# Designing a nanobody against a MerR-type helix-turn-helix protein

The target is an HTH MerR-type domain-containing protein from Candidatus Woesebacteria, possibly just one domain of it.

Target sequence: MADEAKKKKVRLDDLPDLLTVREVAEILRVSPLTIKRWGKRGKLPAIRINSRGDRRYKKEAVLWLLGMQEKSE

Starting nanobody (VHH, 122 residues): QVQLQESGGGLVQPGGSLTLSCAASGYTSNTIYIGWFRQAPGKENEGVAAIFSSSGSITYADSVKGRFTISRDNAKDTVYLRMNSLKPEDTAIYYCASGTKDSGGYILPSYWGQGTQVTVSS

Predicted starting complex, target first:
């Protein structure tokens, strides 16, 4: 069944250990720009994986930040 | 069903120490993490420290690294936050929270304690 604006339920084992900006944006429901800004502030540290500066995020850090969002709402 | 109870907050001088406790009840097998968050007046909720159950990984906010230590007593299902070298900017309500999943592995909304006040003032 399709849910209207709701993101699909997130299954822990379906997540890679390192997530892309797009994957994080989908989980946290924020823009990629916000995620990059959080990286600069240290709120969600980014891992650079090549000389071009492509970013990855640890799954555990993302899950922890998801909890922060829940409290703020 | 999960219940979290914080304790150990209080008033302390800069440079002092406190230890917070989080007693967990009503759950055992579906915990992703147990951790500490804090919120100061007029500021966003901030993660402080967490222990992830599967990996055993410990994560700290940069602002507390080297000063705070999170630990776990598995026999009592209790998580501790030892806070040393406290600063006025550490003043906040500290919440214990548990990230959980269902039996199919799907992430559930977190459980939260009621909060305990920590005030660092000279």
């Amino acid at each position: 069944m399709a849910d209207e604006a709701k993101k699909k339920k997130v299954r822990l084992d379906d997540l890679p250990d390192l997530l892309t900006v797009r994957e994080v944006a989908e989980i946290l429901r924020v823009s990629p720009l916000t995620i990059k800004r959080w990286g600069k502030r240290g709120k969600l540290p980014a891992i650079r994986i090549n000389s071009r500066g492509d970013r990855r995020y640890k799954k555990e850090a993302v899950l922890w930040l998801l909890g922060m969002q829940e409290k703020s709402e | 069903q999960v219940q979290l109870q914080e304790s150990g907050g209080g008033l302390v001088q800069p440079g002092g120490s406190l230890t917070l406790s989080c007693a967990a009840s009503g759950y055992t097998s579906n915990t992703i993490y147990i951790g500490w968050f804090r919120q100061a007046p007029g500021k966003e909720n901030e993660g402080v420290a967490a222990i992830f159950s599967s990996s055993g990984s410990i994560t700290y906010a940069d602002s507390v690294k080297g000063r705070f230590t999170i630990s776990r007593d598995n026999a009592k299902d209790t998580v501790y936050l030892r806070m040393n070298s406290l600063k006025p900017e550490d003043t906040a309500i500290y919440y214990c929270a548990s990230g959980t999943k269902d039996s199919g592995g799907y992430i559930l909304p977190s459980y939260w304690g009621q909060g305990t006040q920590v005030t660092v003032s000279s």

The site combines a helical surface around the target's Glu60, Leu63, Trp64 and Gly67 with the stretches Lys9 to Leu12 and Glu70 to Ser72. Numbering is sequential along each chain and follows no antibody scheme.

All structures and effects here come from comparing computed models, not from measurements. Each step edits the template, the best nanobody so far, and is judged against it.

## Step 1

What does Thr59Lys/Gly105Pro/Ile107Met/Ser110Lys do?

Prediction: The variant ranks far worse and cannot be placed reliably on the target. In the template, CDR3's Gly105 and Ile107 form backbone hydrogen bonds with the target's Leu12 and Val10, Ser110 bonds to its Glu70, and CDR2's Thr59 touches its Trp64. Proline might distort the backbone pairing, but no edit can be singled out.

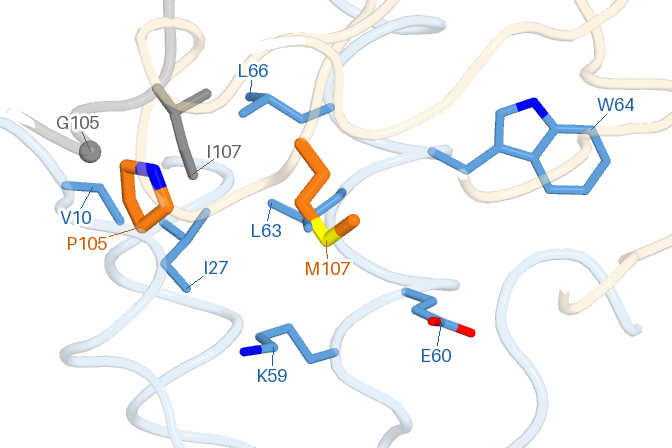
Ile107Met and Gly105Pro overlaid on the template's pose near target Val10, Leu63 and Leu66, with old side chains gray, new ones orange and target residues blue. Dashes in these pictures mark polar contacts in a single prediction; the text goes by what most predictions agree on, which may be fewer bonds.

## Step 2

How does Ser54Asp/Thr59Arg/Lys101Ser/Gly104Leu fare?

Prediction: It ranks better and becomes the template. Where Thr59 met only the target's Trp64, the longer Arg59 also lies against Glu60 and Ala61. Leu104 keeps glycine's backbone bond to the target's Arg11, Ser101 gives up a faint contact with its Leu12, and position 54 stays off the interface. The credit belongs to the set.

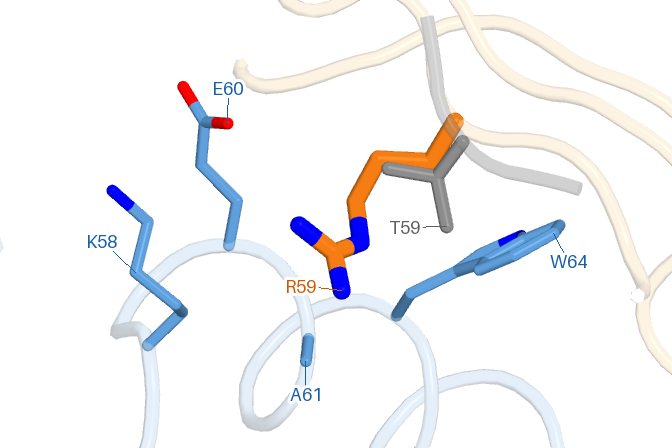
Thr59Arg beside target Glu60, Ala61 and Trp64.

## Step 3

What follows from Gly99Leu in CDR3?

Prediction: The design scores far above the template and replaces it. Gly99 made no lasting contact, whereas leucine reaches the target's Leu63, probably filling a hydrophobic gap. The binder's Tyr33 gains a hydrogen bond to the target's Trp64 backbone, Glu44 a salt bridge to Arg41, and Ile107 a contact with Leu66, while a few contacts elsewhere lapse.

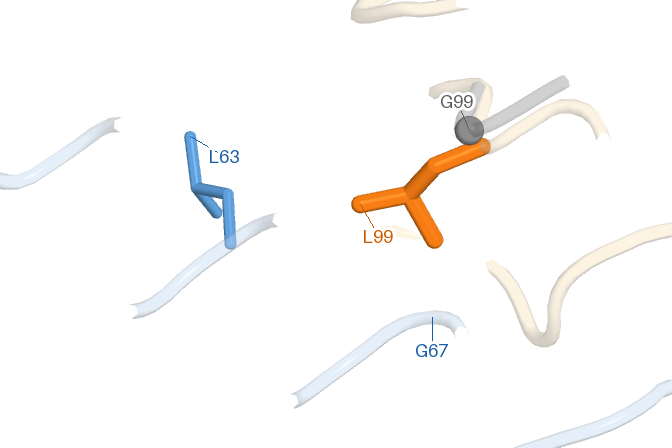
Gly99Leu with target Leu63 and Gly67.

## Step 4

What about Thr100Ile, next door?

Prediction: The edit is neutral, and the template stays. Neither side chain steadily touches the target, so the added hydrophobic surface seems to have nothing to cover.

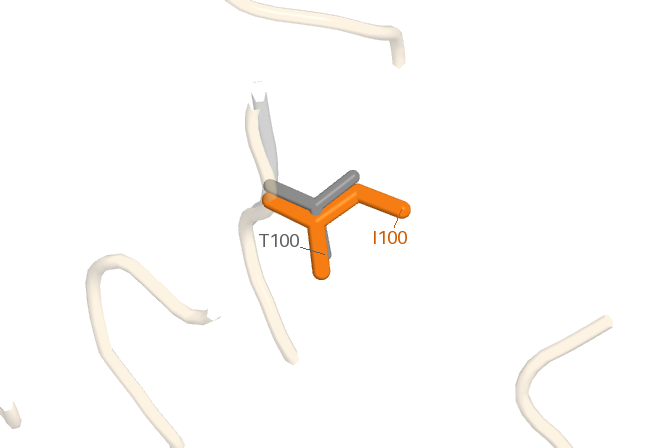
Thr100Ile, with no target residue close enough to draw.

## Step 5

Where does Arg59Gln/Leu99Trp rank?

Prediction: It ranks far worse. Gln59 touches the target's Trp64 instead of Glu60 and Ala61, and Trp99 leaves Leu63 for Leu66, Gly67 and Glu70. The binder's Glu44, Ile107 and Pro109 also lose contacts. Tryptophan may be too bulky for leucine's space, though neither edit is tested alone.

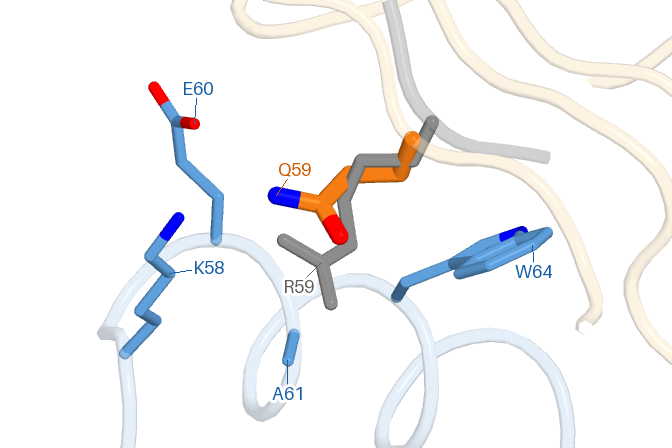
Arg59Gln near target Glu60, Ala61 and Trp64.

## Step 6

What is the effect of Tyr33Gln/Phe52Met/Arg59Gly/Leu104His?

Prediction: The set is strongly deleterious, leaving no trustworthy model of the complex. It removes the CDR1 ring that rests on the target's Trp64 and both the Phe52 and Arg59 side chains that lie against its Glu60. Lost packing is a plausible cause, though the residue bonding to the target's Arg11 changes too.

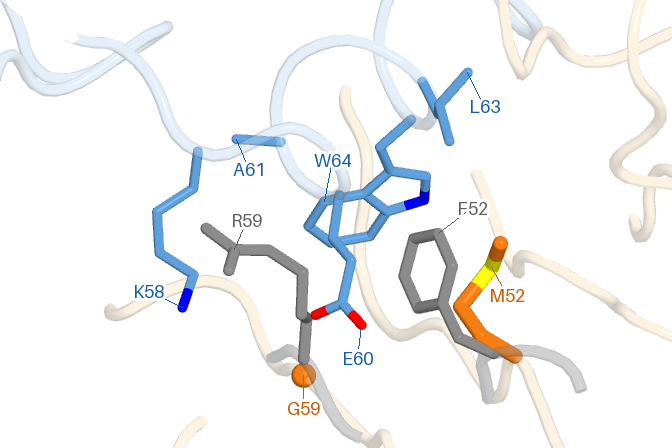
Arg59Gly and Phe52Met overlaid on the template's pose near target Glu60, Ala61 and Trp64.

## Step 7

How does Ile107Phe compare?

Prediction: It scores far below the template. Isoleucine nestles among the target's Val10, Leu12 and Leu66 and pairs with the Val10 backbone. Phenylalanine reaches Leu15 and Leu63 but loses Val10, hydrogen bonding included. The larger ring probably pushes CDR3 out of that pairing.

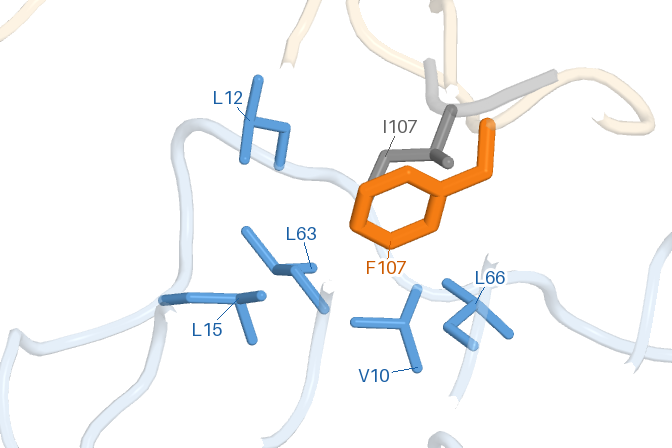
Ile107Phe among target Val10, Leu12, Leu15, Leu63 and Leu66.

## Step 8

What happens with Tyr33Phe/Arg59Thr/Ile107Leu/Pro109Glu?

Prediction: The variant ranks far worse, and its placement is uncertain. It drops the Tyr33 hydroxyl, shortens residue 59, reshapes the side chain beside the target's Val10, and puts a charge where Pro109 met the target's Lys71 and Ser72. Their separate effects cannot be read here.

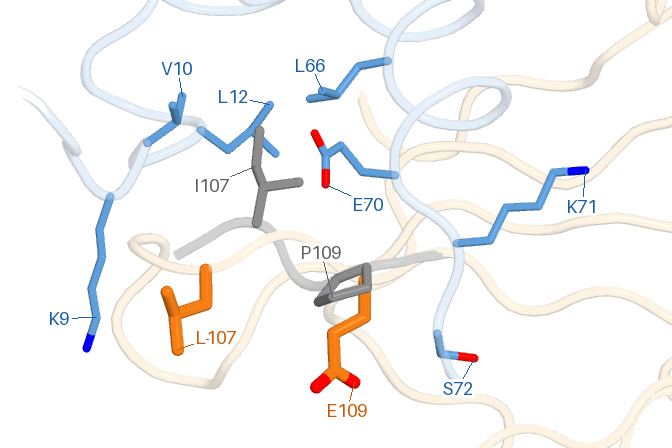
Ile107Leu and Pro109Glu overlaid on the template's pose near target Val10, Leu12, Lys71 and Ser72.

## Step 9

What comes of Phe52Asp/Ser57Asn/Arg59Lys/Pro109Met?

Prediction: It is predicted to bind far worse, with no dependable binding geometry. The replaced CDR2 residues all met the target's Glu60, Ser57 through a hydrogen bond. Asp52 could repel that glutamate, although losing the rigid Pro109 may also matter.

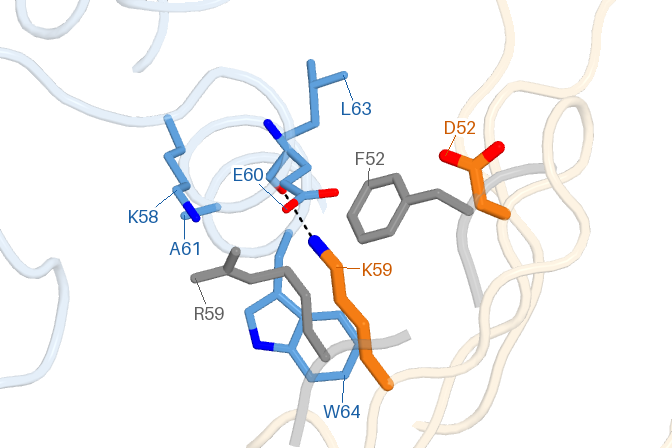
Arg59Lys and Phe52Asp near target Glu60, Ala61 and Trp64.

## Step 10

How does Tyr33Leu/Ile107Val score?

Prediction: It falls far below the template. Leu33 only grazes the target's Leu63 and Trp64, without tyrosine's hydrogen bond. Val107 keeps the backbone pairing with Val10 but no longer reaches Leu66. Both smaller side chains appear to underfill their spaces, and either could be responsible.

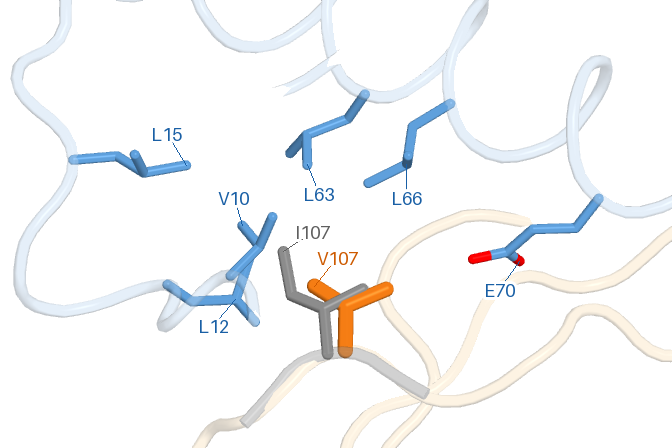
Ile107Val near target Val10, Leu12 and Leu66.

## Step 11

What does Ser53Thr/Arg59Thr change?

Prediction: It ranks about level, so the template is kept. Position 53 has no steady contact either way, and Thr59 trades the target's Glu60 and Ala61 for Trp64. This suggests that arginine is dispensable here, despite arriving with the gain in step 2.

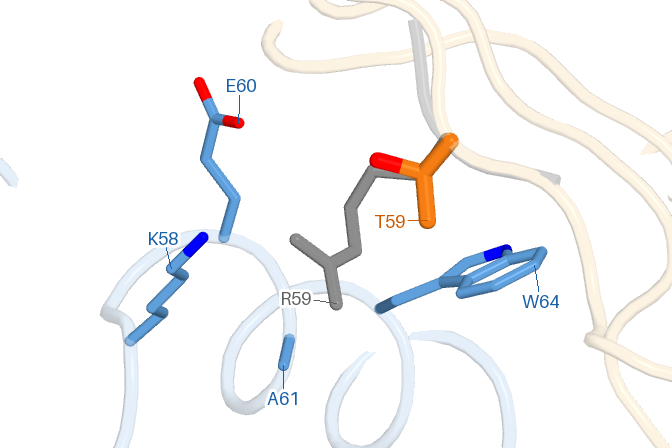
Arg59Thr beside target Glu60, Ala61 and Trp64.

## Step 12

What does Phe52Lys do alone?

Prediction: It is strongly deleterious, and the model cannot settle on a complex. Lysine might seem a natural partner for the target's Glu60, but the result suggests that the flat, nonpolar ring lying against that residue matters more than an opposite charge.

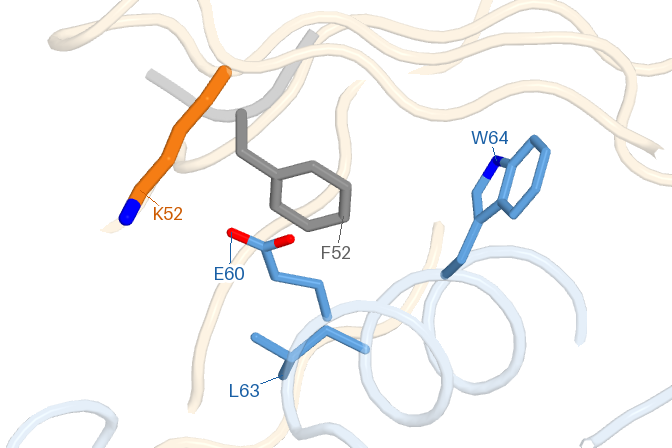
Phe52Lys overlaid on the template's pose near target Glu60, Leu63 and Trp64.

## Step 13

And Phe52His?

Prediction: This also ranks far worse, with no reliable placement. Histidine offers a ring beside the target's Glu60, but a smaller and more polar one. Phenylalanine's size and hydrophobicity probably count, beyond its flat shape.

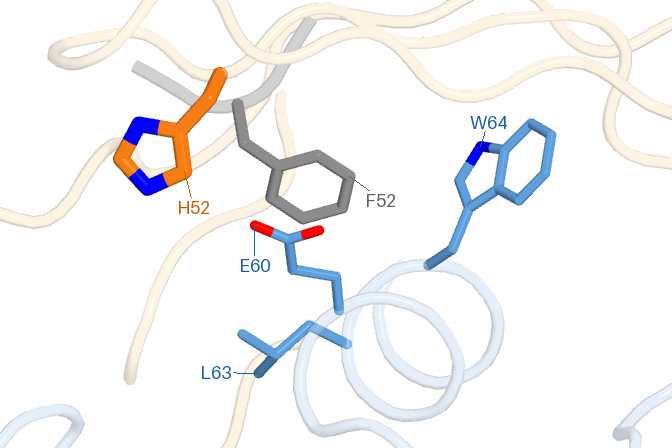
Phe52His overlaid on the template's pose near target Glu60, Leu63 and Trp64.

## Step 14

Where does Ser57Lys/Arg59Thr/Ser101Lys/Pro109Ser land?

Prediction: It scores far below the template and yields no credible complex. Thr59 was tolerated in step 11, and Lys101 was present at the start. Suspicion therefore falls on losing Ser57's hydrogen bond to the target's Glu60, or Pro109's fit against Lys71 and Ser72.

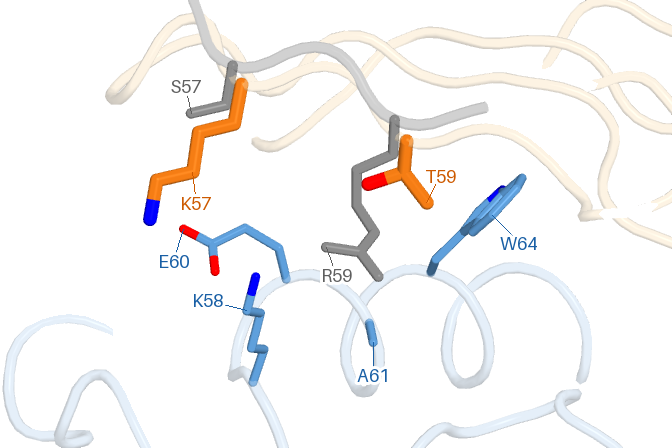
Arg59Thr and Ser57Lys near target Lys58, Glu60 and Trp64.

## Step 15

What is the result of Tyr33Phe/Tyr111Asp?

Prediction: The pair is beneficial and is carried forward. Phe33 loses the hydrogen bond to the target's Trp64 backbone but still rests on that residue and, like Leu99, now touches Gly67. In CDR3, Asp111 hydrogen-bonds to the target's Ser72, which tyrosine only leaned against. The gain cannot be split between the edits, but the Tyr33 hydroxyl appears unnecessary.

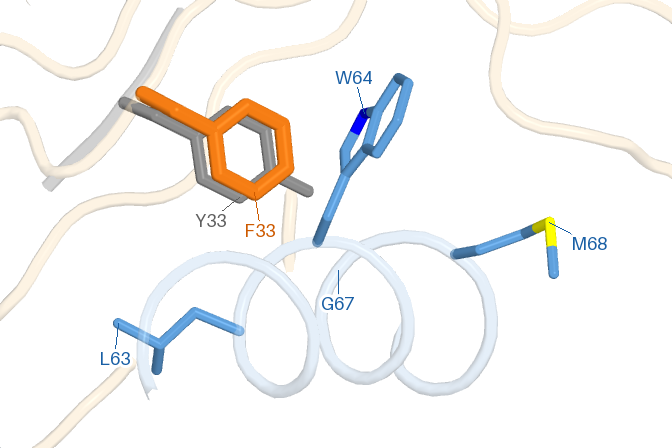
Tyr33Phe near target Leu63, Trp64, Gly67 and Met68.

## Step 16

What does the reversal Leu99Gly do?

Prediction: The design ranks far worse, so leucine stays. Glycine loses the target's Leu63 and Gly67, and the binder's Phe33 and Pro109 shed contacts too. New ones at the target's Glu70 and Lys71 apparently do not compensate. With step 3, this isolates Leu99 as a major contributor.

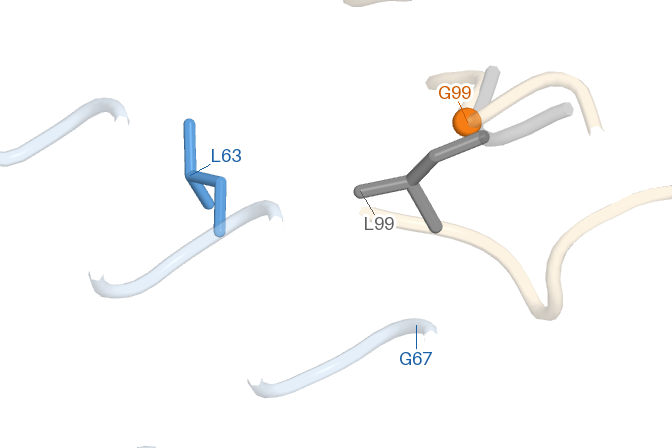
Leu99Gly with target Leu63 and Gly67.

## The best design

The template from step 15 is best overall, ranking far above the start with a confidently modelled interface. It carries Tyr33Phe/Ser54Asp/Thr59Arg/Gly99Leu/Lys101Ser/Gly104Leu/Tyr111Asp.

Final sequence: QVQLQESGGGLVQPGGSLTLSCAASGYTSNTIFIGWFRQAPGKENEGVAAIFSDSGSIRYADSVKGRFTISRDNAKDTVYLRMNSLKPEDTAIYYCASLTSDSLGYILPSDWGQGTQVTVSS

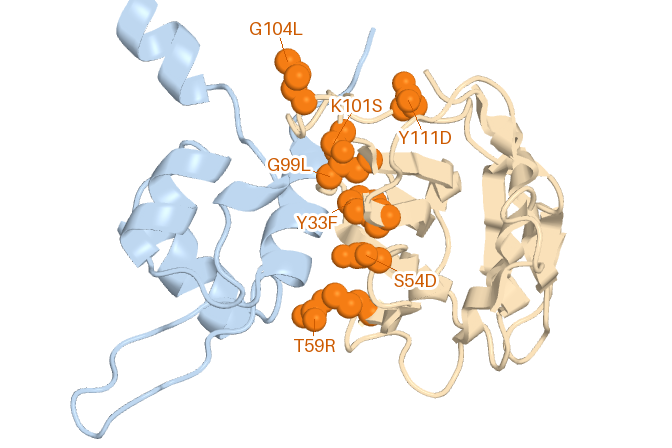
The final complex, with the target pale blue, the binder pale orange and side chains that differ from the start as orange spheres.

## What does this target want from a binder?

The predictions favor closely fitted hydrophobic side chains: leucine at binder position 99 against the target's Leu63 and Gly67, isoleucine at 107 among Val10, Leu12 and Leu66, phenylalanine at 52 against Glu60, and an aromatic ring at 33 on Trp64.

Around these, the best model keeps the backbone of binder residues 104, 105 and 107 bonded to the target's Val10 to Leu12, and Ser55 and Ser57 bonded to Glu60. The binder's Pro109, Ser110 and Asp111 meet the target's Glu70 to Ser72, while its Glu44 pairs with Arg41 and Lys43. These roles are not tested singly. Positions 53, 59 and 100 appear more tolerant.

The predictions argue against glycine at 99, phenylalanine at 107, and polar or charged residues at 52. Tryptophan at 99, nonaromatic residues at 33, and replacements at 57 or 109 also warrant caution, though they fare poorly only in combination with other edits.